Target, a DUF211 domain-containing protein from a Thermoproteota archaeon: MLLGLSSNSKEDSNKKISITRLVFDVVKPHKPDIVELSEAIAKLNGVKRVDIDVKDYDSNIERLRLVTVGDSLDLEIIKKTIKEYGGNVASLDGVSTLGESEEEK

Starting nanobody, numbered sequentially along its chain: QVQLQESGGGSVQPGGSLTLSCAASGYTESLLFMGWFRQAPGKENEGVAAIYTVSGGTTYADSVKGRFTISRDNAKDTVYLRMNSLKPEDTAIYYCASSEDGGFWNGRNLYWGQGTQVTVSS

In silico complex, binder last:
Amino acid sequence: MLLGLSSNSKEDSNKKISITRLVFDVVKPHKPDIVELSEAIAKLNGVKRVDIDVKDYDSNIERLRLVTVGDSLDLEIIKKTIKEYGGNVASLDGVSTLGESEEEK
Amino acid sequence: QVQLQESGGGSVQPGGSLTLSCAASGYTESLLFMGWFRQAPGKENEGVAAIYTVSGGTTYADSVKGRFTISRDNAKDTVYLRMNSLKPEDTAIYYCASSEDGGFWNGRNLYWGQGTQVTVSS
């Protein structure tokens, strides 16, 4: 019964779905440190802020909560950056997405 | 298959400079880093520096920070290690290395070059 939705809008063909926040549970070796990792992720397109908290560690590894915030975040590029630094994403614990209510005039 | 070819080694006095290069060829699209290891006589291999493919980030051994700089060309198939303020302790065979696996410092499944000798002595 939801007839009458705008079908002719440029919004339908130009609709932007934007991931604005990703939260990762990451396990990585101690080196390189979280400063280097945070800077690498912050340089990626769309990333505005990176927060990394060390939640636990032992002699070999660190467990991190890694938050990225920005616009149109590329999940796969961020995961690949974590991987190239020796990290393993144990889980994706949070996502924020800006959806169809996009305002473009 | 990936092939790595180093060049630029040689002999210098303490305090001198050298630039090493490493050219990669073959199937290079999946490489996650290119970097340098070194092995001094009677010692284990140690990581020196690397540049990560996706981010372009760099990482260095503490013993070379501030003296060595790693970079890559625009095509991203060649990396350079500019070595300044060289010390006798930097004398080693330098090997270019790369991998499709991450974690330069804990690198696995490495492709290796043949090595280039750097000698720092009076």
């Amino acid at each position: 019964m939801l007839l009458g939705l705008s079908s002719n809008s440029k919004e339908d063909s130009n609709k932007k779905i934007s991931i604005t926040r990703l939260v990762f549970d990451v396990v990585k070796p101690h080196k390189p440190d979280i400063v280097e990792l945070s800077e690498a992720i912050a340089k990626l397109n769309g990333v505005k802020r990176v927060d990394i908290d060390v939640k636990d560690y032992d002699s070999n590894i660190e467990r991190l909560r890694l938050v990225t915030v920005g616009d149109s975040l590329d999940l796969e590029i961020i995961k690949k950056t974590i991987k190239e630094y020796g990290g393993n994403v144990a889980s994706l614990d949070g996502v924020s997405t800006l959806g169809e209510s996009e305002e473009e005039k | 298959q990936v092939q790595l070819q180093e060049s630029g080694g040689g002999s210098v006095q303490p305090g001198g400079s050298l630039t090493l290069s490493c050219a990669a060829s073959g199937y290079t699209e999946s490489l996650l880093f290119m970097g340098w290891f070194r092995q001094a006589p009677g010692k284990e291999n140690e990581g020196v520096a690397a540049i990560y493919t996706v981010s372009g980030g760099t990482t260095y051994a503490d013993s070379v920070k501030g003296r060595f700089t790693i970079s890559r060309d625009n095509a991203k198939d060649t990396v350079y290690l500019r070595m300044n303020s060289l010390k006798p302790e930097d004398t080693a065979i330098y090997y270019c290395a790369s991998s499709e696996d991450g974690g330069f410092w804990n690198g696995r499944n490495l492709y290796w070059g043949q090595g280039t000798q750097v000698t720092v002595s009076s």

All structures and binding effects described here are computed predictions, not laboratory measurements.

## Round 1: position 102

Q: The starting nanobody is the first reference. What does G to N at position 102, in its CDR3, do?

A: It brings a large predicted loss. G102 lightly contacts target K83, E84 and G86, and the variant cannot be placed reliably. There may be little room for a side chain here.

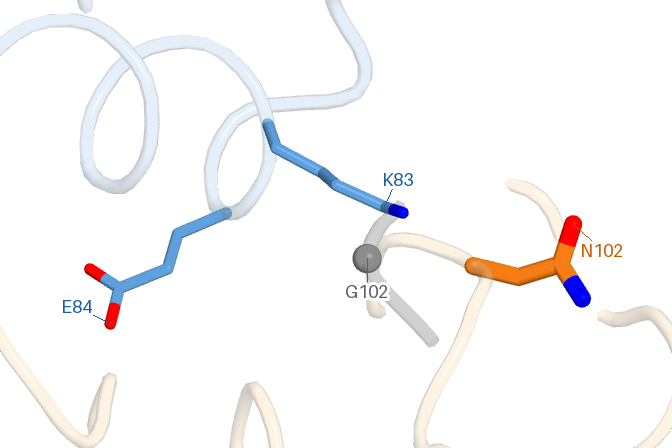
G to N at position 102, with the old residue gray, the new orange, and target K83 and E84 blue. In every panel, a dashed line is a polar contact in that particular model; the description keeps to bonds found in a majority of the models.

## Round 2: position 103

Q: How does G to Q at neighboring position 103 fare?

A: It scores far below the reference. G103 makes a backbone-to-backbone hydrogen bond with target E84. Glutamine leaves the binding arrangement uncertain, so the cause is unclear.

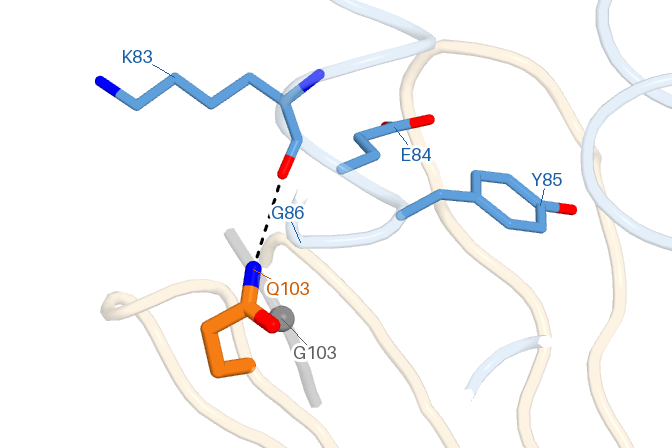
G to Q at position 103, with target K83, E84, Y85 and G86.

## Round 3: position 55

Q: What follows from S to W at position 55, in CDR2?

A: The variant underperforms heavily in silico. S55 hydrogen bonds to target E84 through both backbone and side chain. Tryptophan, much larger and lacking the hydroxyl, yields no dependable complex.

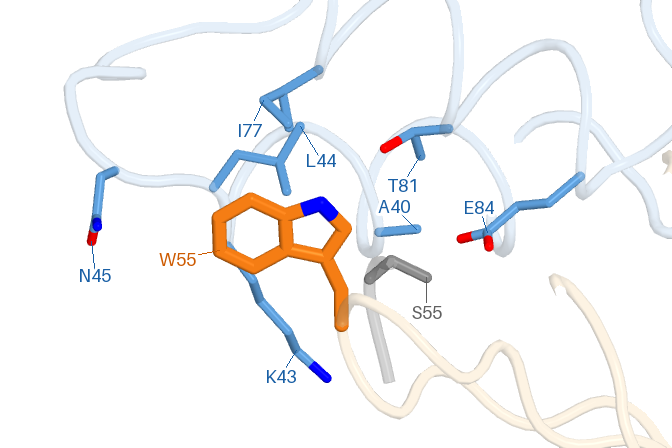
S to W at position 55, overlaid on the reference pose near target A40, T81 and E84.

## Round 4: position 55

Q: And S to A at position 55?

A: This too is a large predicted loss, with no reliable placement. Alanine removes only the hydroxyl, which suggests that serine's side-chain bond to target E84 matters.

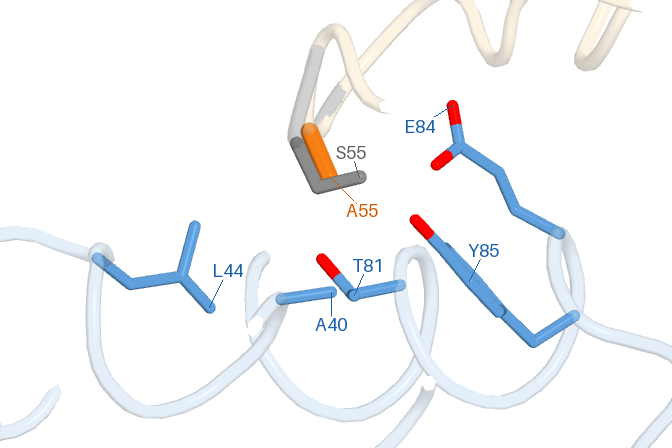
S to A at position 55, with target A40, T81 and E84.

## Round 5: position 52

Q: How does Y to L at position 52, in CDR2, compare?

A: It scores far below the reference. Y52 rests against E84 and Y85 of a target helix, and leucine gives no trustworthy pose. It may lack the reach to cover that surface.

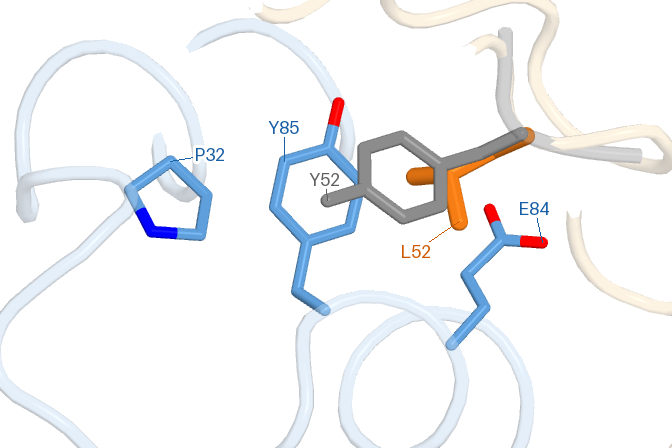
Y to L at position 52, overlaid on the reference pose near target P32, E84 and Y85.

## Round 6: positions 102 and 103

Q: What happens when G to N at position 102 accompanies G to I at position 103?

A: A large predicted loss results. Both glycines lie beside target E84, and the variant's placement is unresolved. N102 alone already causes a large loss, so isoleucine's share is unknown.

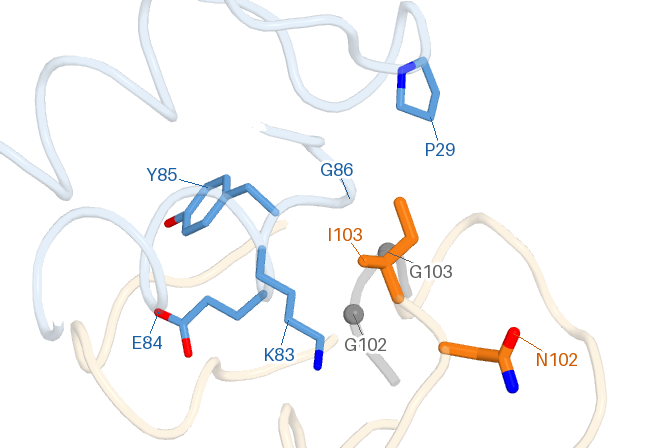
G to N at position 102 and G to I at position 103, overlaid on the reference pose near target K83, E84 and G86.

## Round 7: position 58

Q: What is the effect of T to M at position 58, in CDR2?

A: It outperforms the reference in silico and is carried forward. Threonine and methionine both only graze target E36 and Y85, so the contacts do not explain the gain.

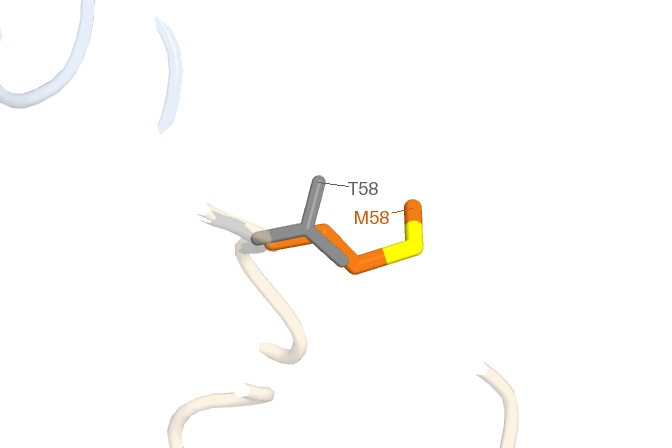
T to M at position 58, with no target residue close enough to draw.

## Round 8: position 55

Q: With M58 in place, how does S to V at position 55 fare?

A: The predicted loss is large, and the pose uncertain. Three replacements of different sizes now point to the same inference: the serine hydroxyl is needed for bonding to target E84.

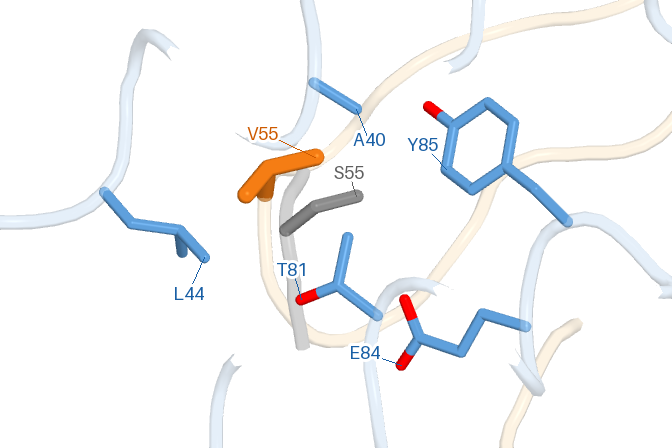
S to V at position 55, with target A40, T81 and E84.

## Round 9: positions 33 and 106

Q: What about F to V at position 33, in CDR1, with N to L at position 106, in CDR3?

A: The pair scores above the reference, and both substitutions are kept. V33 sits against target E84, whereas F33 had no consistent contact. L106 retains asparagine's contact with target P29, whose nonpolar ring may suit leucine better. Elsewhere, binder T59 gains packing against target P32 and E36, while binder G103 loses its bond to E84. Neither substitution can be credited alone.

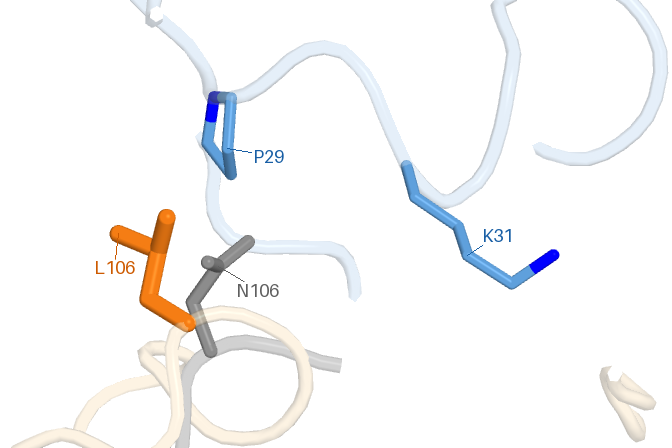
N to L at position 106, with target P29 and K31.

## Round 10: positions 54 and 59

Q: How do V to R at position 54 and T to F at position 59 perform together in CDR2?

A: They underperform by a wide margin in silico, and no reliable complex emerges. V54 lies against target K80 and E84, while T59 hydrogen bonds to target E36. Arginine may repel K80, and a phenylalanine side chain cannot make that bond, but either substitution could be responsible.

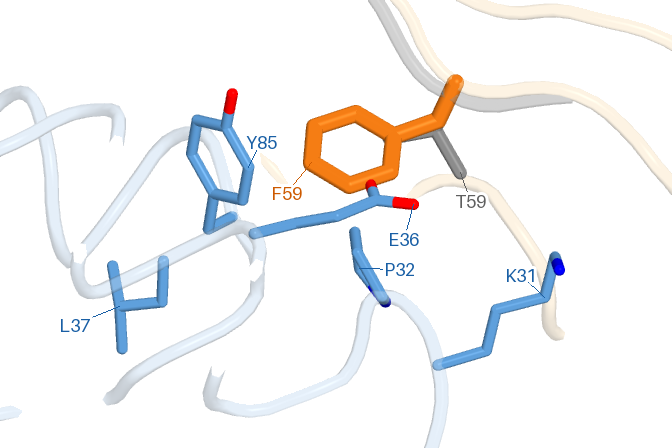
T to F at position 59, overlaid on the reference pose near target P32, E36 and Y85.

## Round 11: position 53

Q: What does T to N at position 53, in CDR2, do?

A: It scores about level with the reference, so T53 stays. Both residues bond to target E84 through the backbone, which probably explains the tolerance.

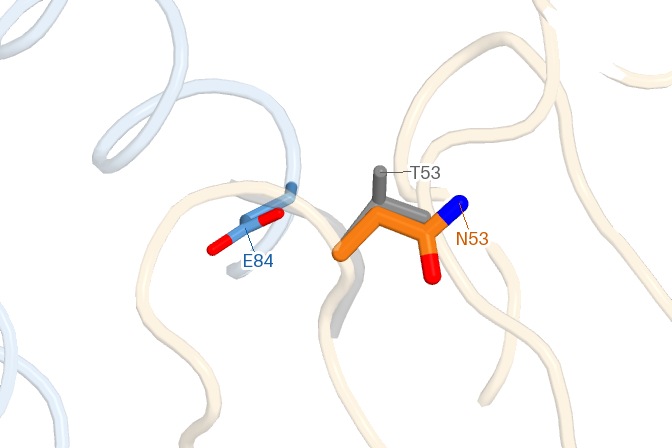
T to N at position 53, with target E84.

## Round 12: positions 32 and 101

Q: What comes of L to A at position 32, in CDR1, plus D to G at position 101, in CDR3?

A: The result is a large predicted loss. L32 covers target K83 and E84, whereas alanine only brushes E84. G101 gives up a faint contact with K83, and binder T59 loses its bond to target E36. Reduced packing is a plausible cause, though this round cannot separate the substitutions.

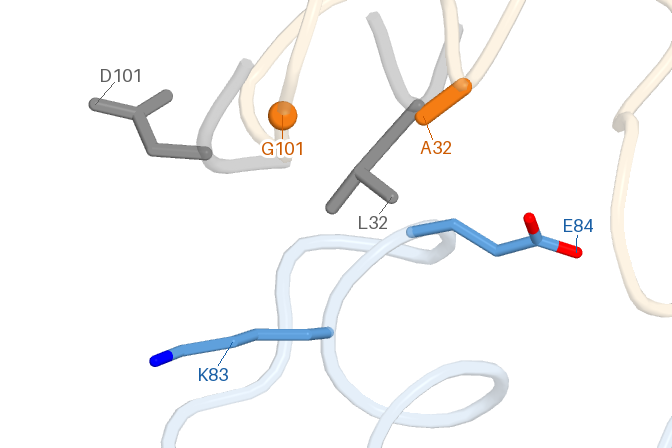
L to A at position 32 and D to G at position 101, with target K83 and E84.

## Round 13: position 52

Q: How does Y to R at position 52 compare?

A: It scores far below the reference. Arginine keeps the contacts with target E84 and Y85 and adds a hydrogen bond to the E84 backbone, but binder W105 loses its packing against target P32. Taken with the leucine result, this suggests that the site prefers tyrosine's flat ring, even over an extra bond.

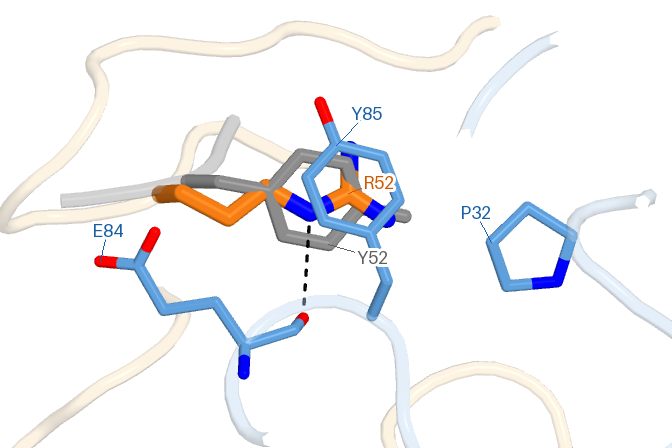
Y to R at position 52, with target P32, E84 and Y85.

## Round 14: position 102

Q: What follows from G to Y at position 102?

A: The variant underperforms severely in silico and has no dependable pose. In the current reference, G102 bonds backbone to backbone with target G86. As with asparagine, a side chain may crowd the site or disfavor the loop's shape.

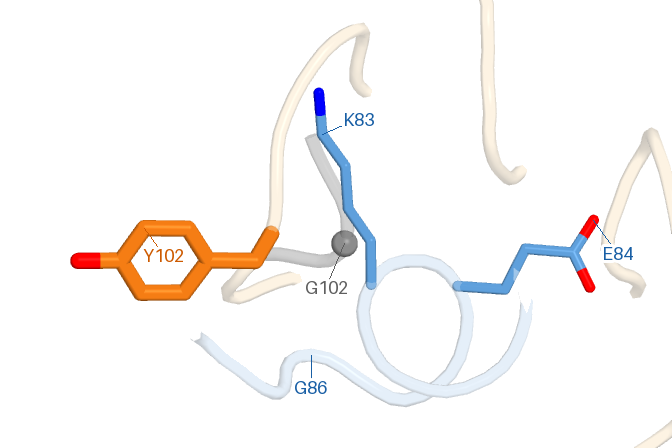
G to Y at position 102, with target K83, E84 and G86.

## Round 15: position 101

Q: What does D to G at position 101 do alone?

A: Predicted binding is essentially unchanged, and D101 stays. Either residue only skims target K83. This points to L to A at position 32 as the likely source of the loss in round 12.

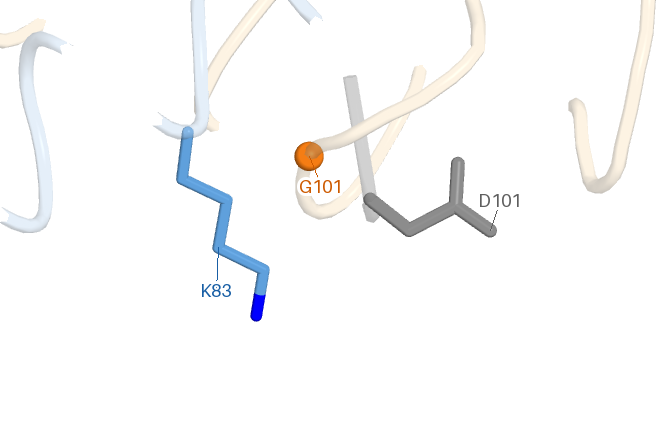
D to G at position 101, with target K83.

## Round 16: position 103

Q: How does G to K at position 103 fare?

A: It gives a predicted gain and joins the reference. By now G103 has no stable contact, whereas lysine lies against target G86 and hydrogen bonds to its backbone and to target N88. Binder L32 also gains contact with target K80, while binder W105 loses target P32. Lysine's long, flexible chain and terminal amine may suit this target loop. Glutamine and isoleucine were tried when G103 still bonded to target E84, so context may matter too.

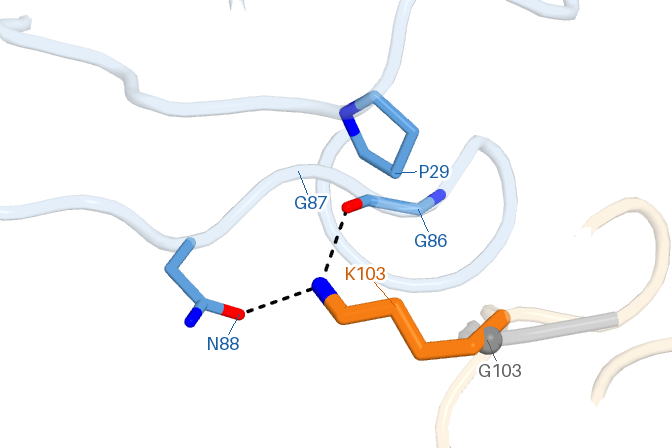
G to K at position 103, with target P29, G86, G87 and N88.

## Round 17: position 33

Q: What is the effect of V to A at position 33?

A: It scores below the reference. Alanine seems too short to keep valine's contact with target E84. Binder L32 also loses target K80, and binder T59 its bond to target E36. New packing of T59 against target Y85, and of binder W105 against target P32, apparently does not compensate.

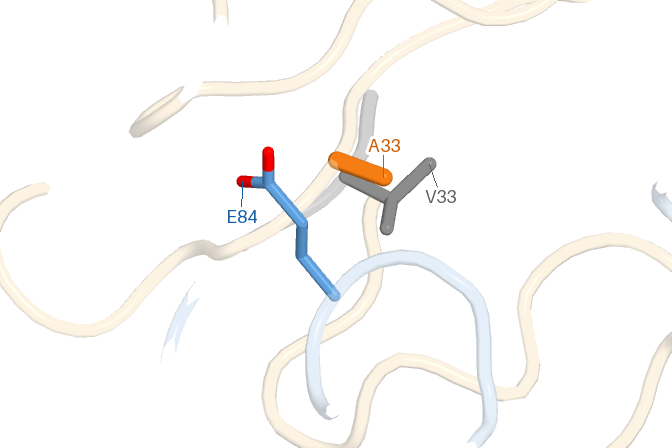
V to A at position 33, with target E84.

## Round 18: position 57

Q: What about G to M at position 57, in CDR2?

A: A large predicted loss follows, with no reliable placement. G57 has only marginal contact with target Y85, so its value may lie in its small size or backbone freedom.

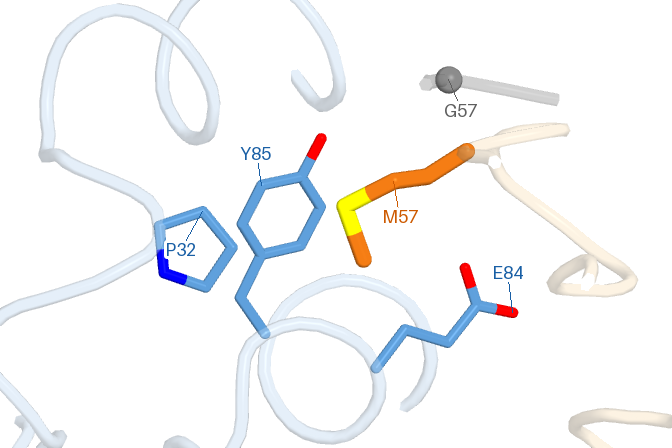
G to M at position 57, with target P32, E84 and Y85.

## Round 19: position 53

Q: How does T to L at position 53 compare?

A: It roughly matches the reference in silico and is not kept. The backbone bond to target E84 persists, although binder S55 loses a contact with target A40. Again, the side chain seems to matter little.

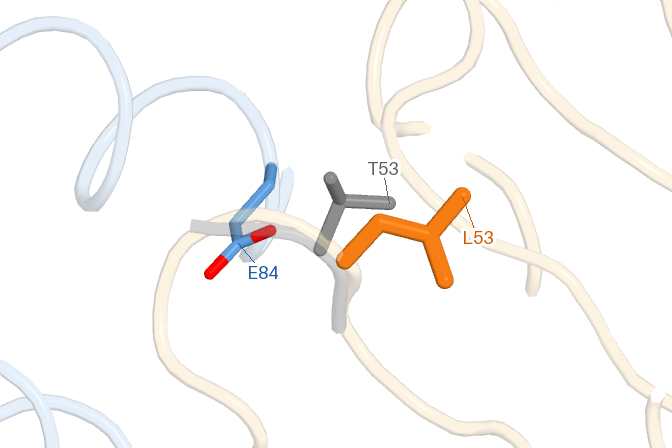
T to L at position 53, with target E84.

## The final design

The best design is the reference from round 16, which scores far above the start. It carries F to V at position 33, T to M at position 58, G to K at position 103 and N to L at position 106.

Final sequence: QVQLQESGGGSVQPGGSLTLSCAASGYTESLLVMGWFRQAPGKENEGVAAIYTVSGGMTYADSVKGRFTISRDNAKDTVYLRMNSLKPEDTAIYYCASSEDGKFWLGRNLYWGQGTQVTVSS

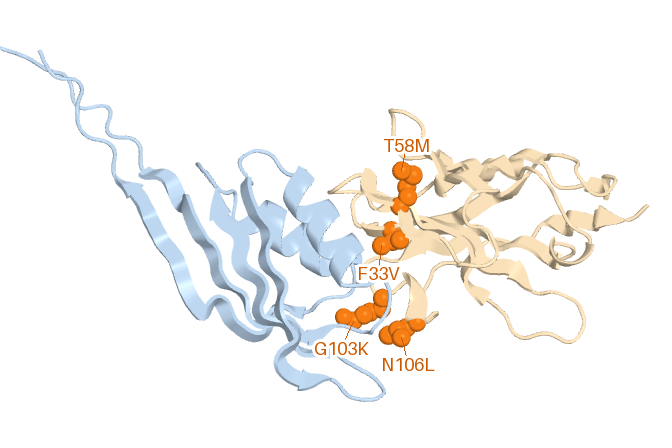
The final complex, with the target pale blue, the binder pale orange and the substituted side chains as orange spheres.

## What this target wants

The predictions favor a binder that surrounds target E84. Binder positions 53 to 55 supply backbone hydrogen bonds, and S55 adds a small hydroxyl side chain. Around them, the favored packing comes from aromatic Y52 and aliphatic L32, V33 and V54.

Further out, the best modelled design uses lysine at 103 to reach target G86 and N88, threonine at 59 to bond with target E36, and hydrophobic W105 and L106 against target K31 and P29. Methionine at 58 is favored for no evident reason, while positions 53 and 101 tolerate the substitutions tried singly.

The predictions argue against replacing binder S55 or Y52, adding side chains at G57 or G102, shrinking V33 or probably L32, and combining arginine at 54 with phenylalanine at 59.